# An antibody Fv against a Legionella YCII domain

How does an antibody grip a surface that mixes greasy side chains with charges and exposed backbone? Covering nonpolar atoms is generally favorable, but every polar group stripped of water needs a new partner. That was the problem posed by a YCII domain-containing protein from Legionella spiritensis, where the site spanned a helical face, neighboring strands and a loop carrying lysines and glycines.

The target sequence: MYLLQVHFHGEESILSSYVVEHTKWVKNAILDKLFILAGQKIEGKGGVILVVDMPESQLNELISQDPFVKKGLASYTSCRFEPALYQDVLLNFISG

The starting Fv: VH: QVQLLESGAVLARPGTSVKISCKASGFTHTNYDMHWVKQRPGQGLEWIGGNIQRFAAAMYDPKFQGRVTITADTSTSTVFMELSSLRSEDTAVYYCARINRLGQAYWGQGTLVTVSS VL: DIQMTQSPSSLSASVGDRVTITCKASQDILGYVSWYQQKPEKAPKSLIYYANRLADGVPSRFSGSGSGTDYTLTISSLQPEDFATYYCLQNVAVPLTFGGGTKVEIK

Predicted complex (target, then binder):
């Protein structure tokens, strides 16, 4: 799995103008069962996304389609990890 | 349960400023997703601005930019709105609301601000 | 900015009627619409959020529907207590924008 963290590089007003397109990208990835959840940080800017495991090239392609990334307004850092302990509701996202 | 309590009614003169408060209870996080909404007598609802969680910043409708300041005190779970250079058209009820990302909302009781010459 | 065009601006209906109120957004709002009821001199009350989710304590005669740019609030059987003004709100993008409101009058 991947834990993604988004880092904003633009002014809030400019970023805000792409929020609808960005949200559509997130929702589509959730519908495709590639993203498990996405949320906003309680403190500080930006958010986090929990992503199913995939080849790094596929992850990079998915990230490249984020409207924030296309416009140079955001970048992502990732941590790839092997899930060890989890609730049963997540079984379909972990094995594969 | 979430409750939002606003400060009392204000009578102000044109050209002065007003600062109204909204105290939240039943939350652990009160700085963000807090919004201010204006309603003139007999008119609809108008968004003024809010503390936007995604950007960790206050953002405003351009019509109010430069006259409105939204701040928060996390130690007291209180959000403030200050409106400067008051005009007669600023006479309205001002609601605070917590509106989460899905649109669930909790509303304050409203604060009447009357601007009279 | 996203414009929310709410219609009708007012309507008169009888108790028991089905009432439909619409909001049209100037662009896709991805289901991020909520509906509020406001009675005179009262704060707005949440009815529907995220297009079709019923807020707690709201009677089941209220429902929301729609997608993309077109959203609807429906009251399946109008009751005397439903005399109020109704507003939609989009909360996908800053600035948040309300529809112009719909005043429902009961004959």
């Amino acid at each position: 799995m991947y834990l993604l963290q988004v880092h904003f590089h633009g002014e809030e007003s400019i970023l805000s103008s792409y929020v609808v397109e960005h949200t559509k990208w997130v929702k589509n990835a959730i519908l495709d069962k590639l993203f498990i959840l996405a949320g906003q940080k309680i403190e500080g800017k930006g958010g986090v996304i929990l992503v199913v495991d995939m080849p790094e090239s596929q992850l990079n392609e998915l990230i490249s389609q984020d409207p924030f990334v296309k416009k140079g307004l955001a970048s992502y850092t990732s941590c790839r990890f092997e899930p060890a302990l989890y609730q049963d509701v997540l079984l379909n996202f972990i094995s594969g | 349960q979430v409750q939002l309590l606003e400060s009392g009614a204000v009578l102000a003169r044109p050209g002065t400023s007003v600062k109204i408060s909204c105290k939240a209870s039943g939350f652990t996080h009160t700085n963000y997703d807090m919004h201010w909404v204006k309603q003139r007598p007999g008119q609809g609802l108008e968004w003024i601005g809010g503390n936007i969680q995604r950007f960790a910043a206050a953002m405003y409708d351009p019509k109010f930019q430069g006259r409105v300041t939204i701040t928060a005190d996390t130690s007291t779970s209180t959000v403030f709105m200050e409106l400067s250079s008051l005009r007669s058209e600023d006479t309205a009820v001002y609601y605070c609301a917590r509106i989460n990302r899905l649109g669930q909302a909790y509303w304050g009781q409203g604060t009447l601000v009357t601007v009279s010459s | 900015d996203i414009q929310m065009t709410q219609s009708p601006s007012s309507l008169s209906a009888s108790v028991g009627d089905r009432v439909t109120i619409t909001c049209k957004a100037s662009q896709d709002i991805l289901g991020y619409v909520s509906w509020y009821q406001q009675k005179p001199e009262k704060a707005p009350k949440s009815l529907i959020y995220y297009a079709n989710r019923l807020a707690d304590g709201v009677p089941s005669r209220f429902s929301g529907s729609g997608s993309g740019t077109d959203y609807t609030l429906t009251i399946s059987s109008l009751q005397p207590e439903d005399f109020a003004t109704y507003y939609c709100l989009q909360n996908v993008a800053v600035p948040l924008t309300f529809g112009g409101g719909t005043k429902v009058e009961i004959k």

All structures and binding effects here came from computation, and none was measured. Numbering runs sequentially along each chain, and binder residues are marked VH or VL.

In the starting model, CDR-H2 lay against target Phe8, Gln40 and the helix from Glu12 to Val19. CDR-H1 reached target Ile42, while VL met the stretch from Val20 to Lys27. A script chose the substitutions, and each variant was compared with the baseline, the best design up to that point.

## Around the rim of the site

We began with VH A105S in CDR-H3, where the alanine had no steady contact with the target. In this mutant, predicted binding was greatly diminished. No reliable pose emerged, and the contacts did not explain why. A hydroxyl here might have disturbed the loop or its fit against VL.

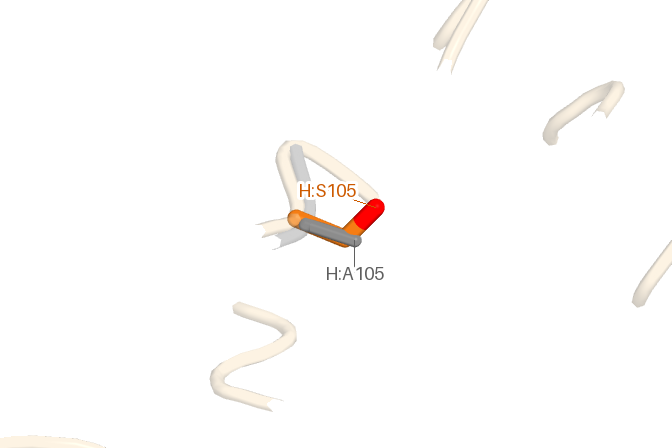
VH A105S overlaid on the earlier pose, with the old side chain gray and the new one orange; target residues, blue in these close-ups, are too distant to appear. Throughout, dashed lines are the polar contacts of just the one model drawn; the discussion ignores those that don't recur across predictions.

VH H29F replaced a CDR-H1 histidine that rested against target Ile42. With the baseline as reference, predicted affinity decreased sharply, and the Fv could not be placed with confidence. Phenylalanine would seem a natural partner for isoleucine, but the histidine's smaller size or its ring nitrogens may have mattered more.

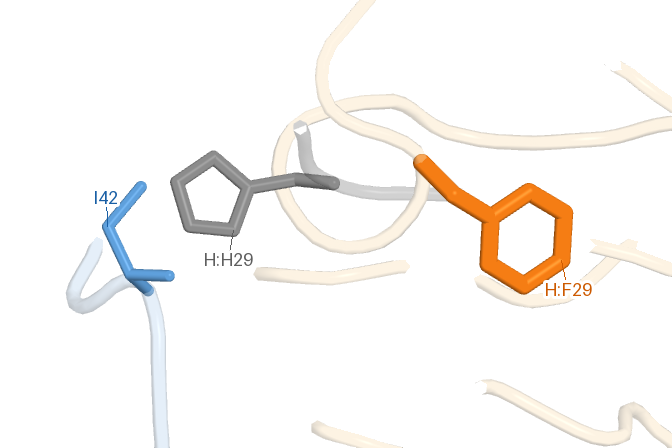
VH H29F overlaid on the earlier pose, with target Ile42.

Next came VH A57Q, at a CDR-H2 alanine lying against target Glu12. With this modification, modelled affinity fell steeply. The binding geometry became uncertain, perhaps because a space suited to a methyl group could not take a long amide side chain.

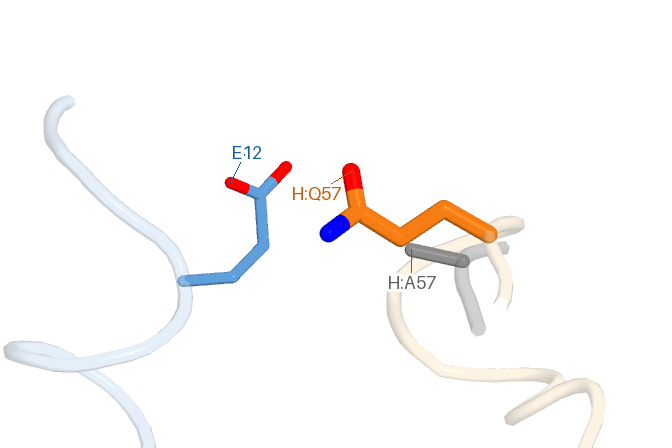
VH A57Q beside target Glu12.

VH H29Y returned to the histidine on target Ile42. Predicted binding deteriorated badly versus the baseline, again without a dependable pose. Tyrosine offered a polar group and fared like phenylalanine, which suggested that the position needed the compact shape or particular bonding geometry of histidine.

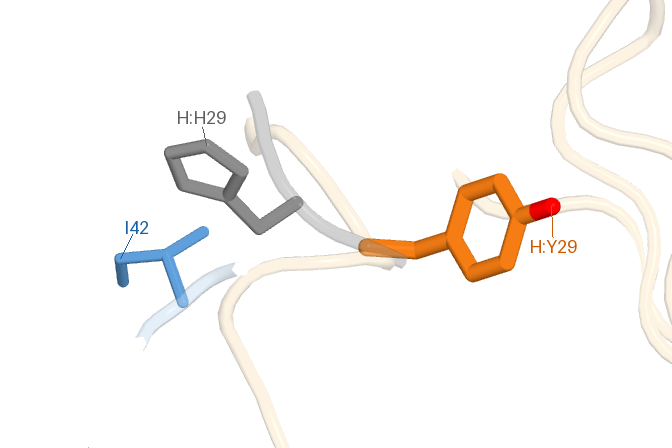
VH H29Y overlaid on the earlier pose, with target Ile42.

In CDR-L1, VL D28N altered an aspartate that only grazed target Val20 and Lys24. The mutant's computed binding was much diminished, and its placement was unresolved. Asparagine keeps nearly the same shape but drops the charge, so attraction to the nearby lysine may have counted for more than the faint contact implied.

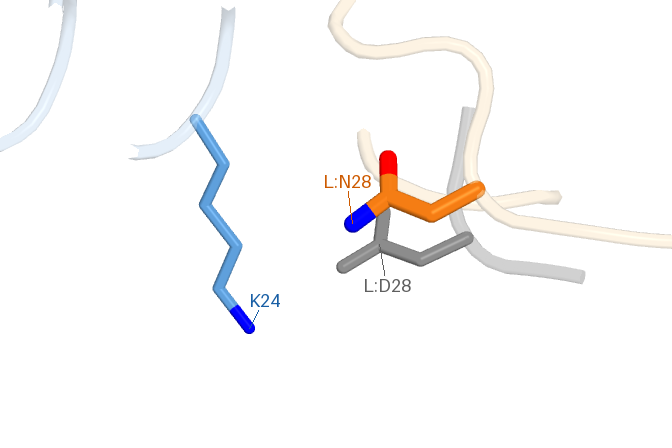
VL D28N near target Lys24.

## The Phe8 surface and the helical face

VH R54Y changed a CDR-H2 arginine that lay on target Phe8 and Gln40, with its backbone hydrogen-bonded to Gln40 and to the backbone of Gly46. Predicted affinity increased relative to the baseline. The tyrosine kept the Phe8 and Gln40 packing and the Gly46 bond, though not the bond to Gln40. It added packing against Gly46 and Phe68 and a hydrogen bond to His22. A rigid ring probably suited these aromatic surroundings better than a flexible cation, which is costly to bury. This variant became the baseline.

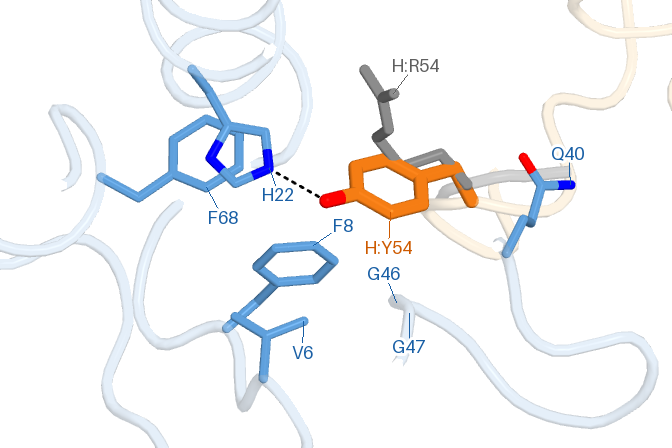
VH R54Y among target Phe8, His22, Gln40, Gly46 and Phe68.

The following variant paired VH F55L with VL L30F. VH Phe55 had covered target Phe8, Glu12, Leu15, Ser16 and Val19, while VL Leu30 sat on Thr23 and Lys24, its backbone bonded to Lys27. Through these substitutions, expected affinity fell a long way, and no trustworthy complex formed in the model. Leucine may have underfilled one site, or phenylalanine crowded the other; the two effects could not be separated.

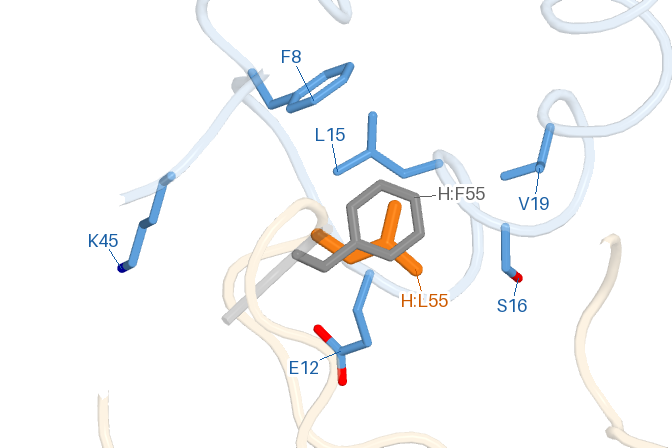
VH F55L with target Phe8, Glu12, Leu15, Ser16, Val19 and Lys45.

VL L30V then shortened that same leucine on target Thr23 and Lys24. Modelled binding deteriorated versus the baseline. Yet the valine kept those contacts and the backbone bond, and also packed against Lys27. Elsewhere, VL Asp28 gained packing and a salt bridge with target Lys24, and VH Asp33 a hydrogen bond to Gln40. The contacts thus did not account for the loss, although leucine's reach and shape may simply have fitted the helix better.

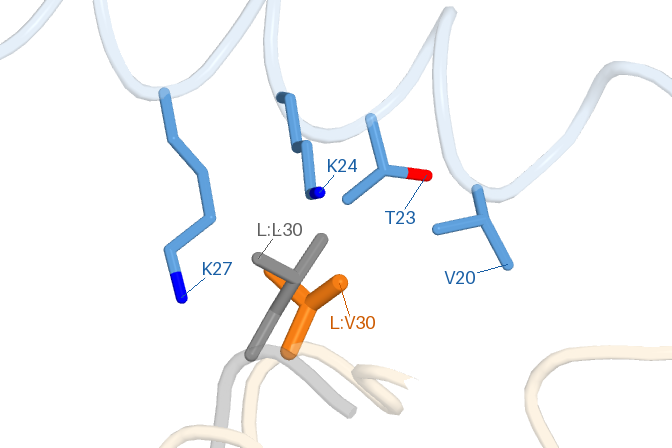
VL L30V against target Val20, Thr23, Lys24 and Lys27.

VL N52S exchanged a CDR-L2 asparagine that made no lasting contact with the target. In this mutant, predicted binding was essentially preserved. The serine also stayed clear, as might be expected for a polar swap outside the interface, and the baseline kept its asparagine.

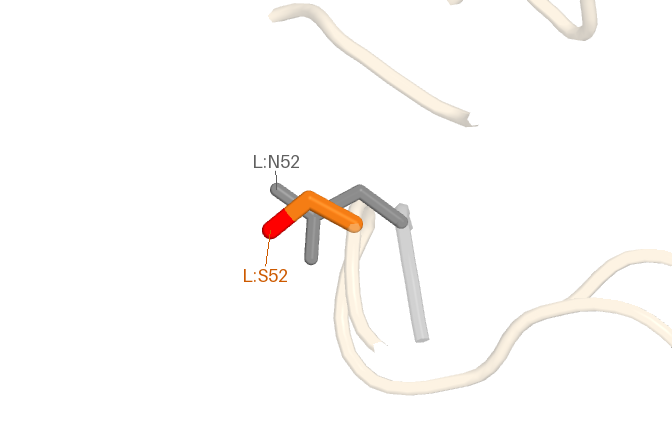
VL N52S, with no target residue near enough to be drawn.

## The Ile42 loop and CDR-H2

VH N31Y replaced a CDR-H1 asparagine that, in the current baseline, lay against target Ile42. Computed affinity increased over that reference. Curiously, the tyrosine made no steady target contact. Instead, VH His29 regained its place on Ile42 and VH Asp33 hydrogen-bonded to Gln40, while VH Tyr54 lost touch with Phe68. The benefit was probably indirect, through the way the loop presented its other residues. The substitution was carried forward alongside VH R54Y.

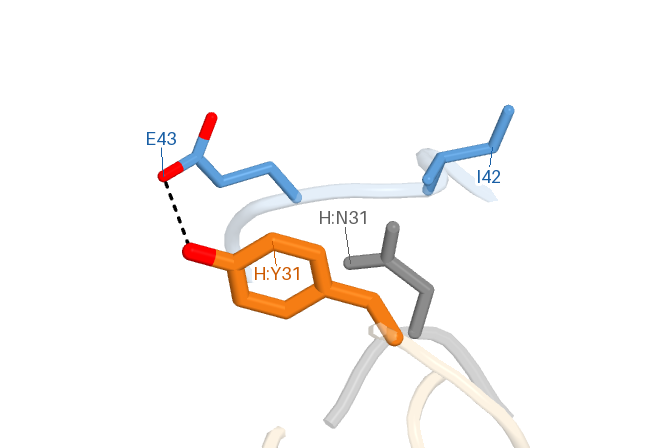
VH N31Y near target Ile42 and Glu43.

VH Y54F removed the hydroxyl from a tyrosine that packed against target Phe8, His22, Gln40 and Gly46 and hydrogen-bonded to His22. With that modification, predicted affinity held about steady. The phenylalanine gave up His22 and Gln40, but kept Phe8, Gly46 and the backbone bond, and reached Phe68. The ring therefore seemed to matter more than the hydroxyl. Tyrosine remained in the baseline.

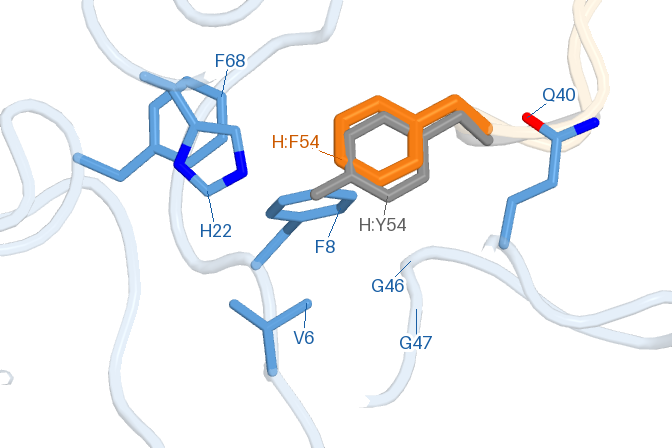
VH Y54F among target Phe8, His22, Gln40, Gly46 and Phe68.

VH Y54S, at the same tyrosine between target Phe8 and His22, kept a hydroxyl and removed the ring. Predicted binding deteriorated severely. Serine retained the backbone bond to Gly46 but packed only on Gln40, and VH Asp33 lost its bond to that glutamine. Together with the phenylalanine result, this suggested that backbone pairing could not compensate for leaving the aromatic surface uncovered.

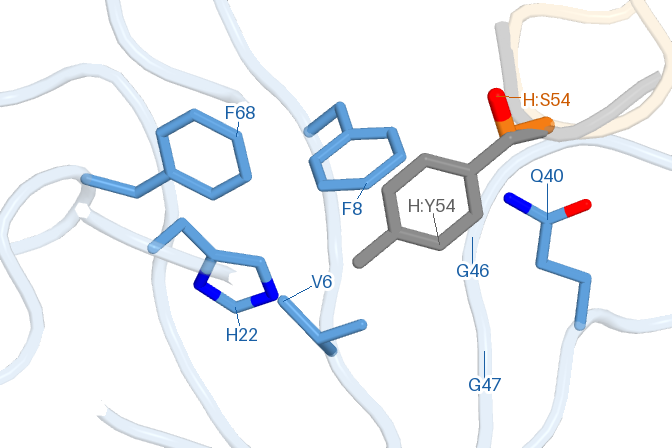
VH Y54S with target Phe8, His22, Gln40, Gly46 and Phe68.

VH Q53T came together with VL A93L. VH Gln53 had rested on target Gln40 and Ile42 and hydrogen-bonded to the backbone of Ile42 and Gly44; VL Ala93, in CDR-L3, merely brushed Val20. The double mutant's modelled binding was greatly diminished. The leucine did pack on Val20, but the threonine kept only Gln40. Being too short to reach the loop backbone was a plausible cause, though the leucine could also have contributed.

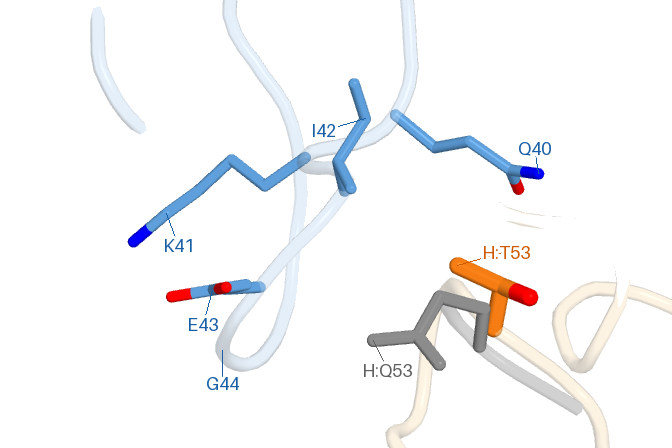
VH Q53T beside the target segment from Gln40 to Gly44.

VH F55K put a lysine in place of the ring spanning target Phe8, Glu12, Leu15, Ser16 and Val19. Against the baseline, expected affinity decreased drastically, and the model found no convincing pose. Although Glu12 offered an opposite charge, much of this patch was nonpolar and probably needed a broad hydrophobic partner.

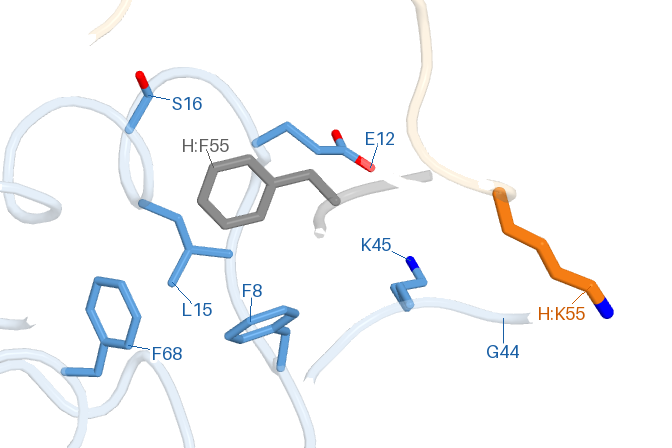
VH F55K overlaid on the earlier pose, with target Phe8, Glu12, Leu15 and Ser16 among the residues drawn.

VH Y54W and VH A56F enlarged both the tyrosine between target Phe8 and His22 and the alanine against Lys45. Through this pair, predicted affinity fell heavily. The tryptophan reached Val19 and Phe68 and kept the Gly46 backbone bond, but made no hydrogen bond to His22. The phenylalanine spread over Glu43, Gly44 and Lys45. Meanwhile, VH Asp33 lost its bond to Gln40, VH Gln53 its bond to the Ile42 backbone, and VH Phe55 its contact with Val19. The added bulk seemed to displace its neighbors, though neither substitution could be blamed alone.

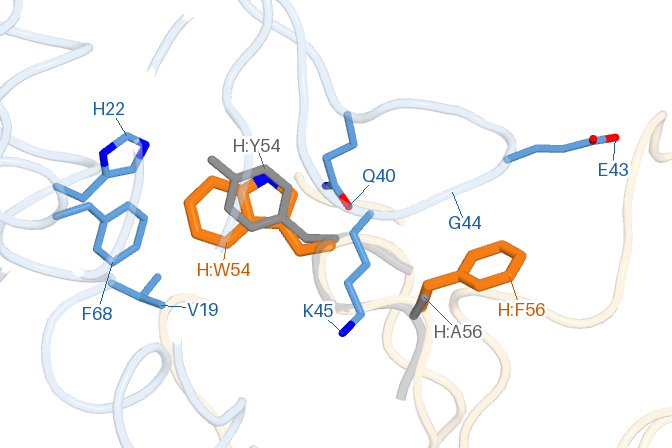
VH Y54W and A56F with target Val19, His22, Gln40, Glu43, Gly44, Lys45 and Phe68.

## CDR-L1 on the helix

VL L30Q made a polar residue of the leucine that now lay on target Val20, Thr23 and Lys24, its backbone still bonded to Lys27. Computed binding deteriorated sharply versus the baseline, leaving the pose in doubt. An amide was probably a poor match for the methyl groups and lysine stem beneath it. Since valine had also been predicted to bind more weakly, both shape and nonpolar character appeared to count.

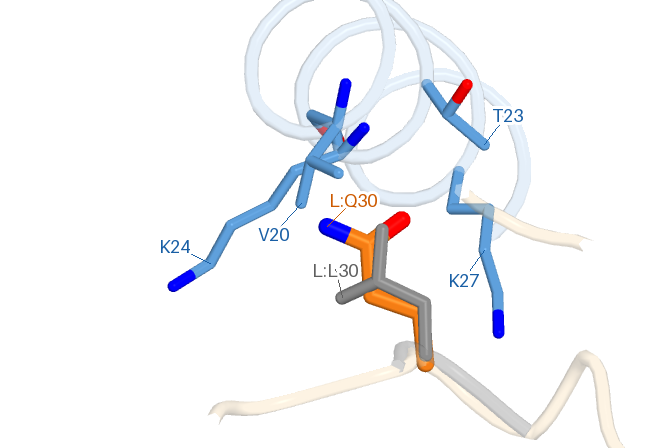
VL L30Q overlaid on the earlier pose, with target Val20, Thr23, Lys24 and Lys27.

VL G31D and VL Y32F changed a glycine that scarcely reached target Lys27 and a tyrosine resting on Thr23. In this mutant, predicted binding was enhanced. The aspartate formed a salt bridge with Lys27, and the phenylalanine stayed on Thr23. The new charge pair was an attractive explanation, but neither substitution was tried alone, so removing the hydroxyl may also have helped. Both entered the baseline.

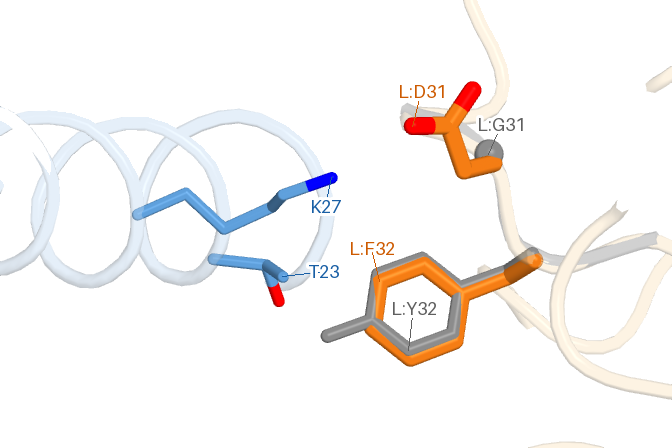
VL G31D and Y32F beside target Thr23 and Lys27.

## What the site asked of a binder

That variant was the best overall. It carried VH N31Y and R54Y with VL G31D and Y32F, had a confidently modelled interface, and was predicted to bind far better than the starting Fv.

Its sequence: VH: QVQLLESGAVLARPGTSVKISCKASGFTHTYYDMHWVKQRPGQGLEWIGGNIQYFAAAMYDPKFQGRVTITADTSTSTVFMELSSLRSEDTAVYYCARINRLGQAYWGQGTLVTVSS VL: DIQMTQSPSSLSASVGDRVTITCKASQDILDFVSWYQQKPEKAPKSLIYYANRLADGVPSRFSGSGSGTDYTLTISSLQPEDFATYYCLQNVAVPLTFGGGTKVEIK

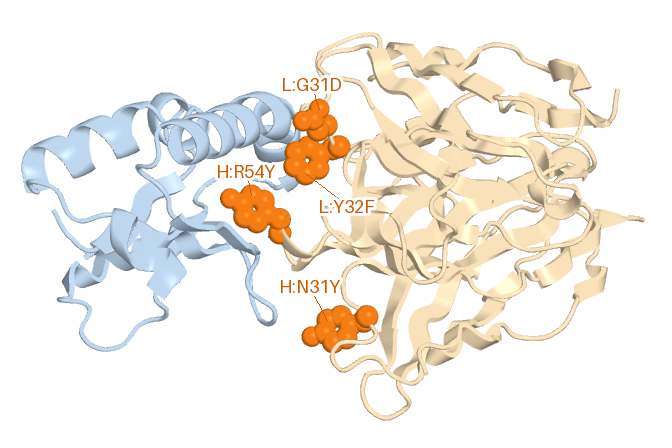
The whole final complex, with the target pale blue, the binder pale orange and the side chains changed from the start as orange spheres.

At the center, the predictions favored adjacent aromatic rings: tyrosine or phenylalanine at VH 54, over target Phe8 and backbone-paired with Gly46, and phenylalanine at VH 55 against Phe8, Leu15 and Val19. Around them, they favored keeping alanines at VH 56 and 57 and a glutamine at VH 53 that could reach the target loop's backbone. CDR-H1 did best with histidine at VH 29 on Ile42 and tyrosine at VH 31, apparently in a supporting role.

Along the helix, they favored leucine at VL 30, a ring at VL 32 on Thr23, and aspartates at VL 28 and 31 near Lys24 and Lys27, with the caveat that VL Asp31 and Phe32 were tested only together. VL Tyr50 on Lys27, VL Val92 on Val20 and VH Arg101 on Thr23 also made contacts, but were never varied.

The predictions argued against serine or positive charge in the aromatic center, extra bulk in CDR-H2, larger rings at VH 29, and a shorter or polar side chain at VL 30. They also favored leaving VH Ala105 alone, even though it made no steady contact with the target.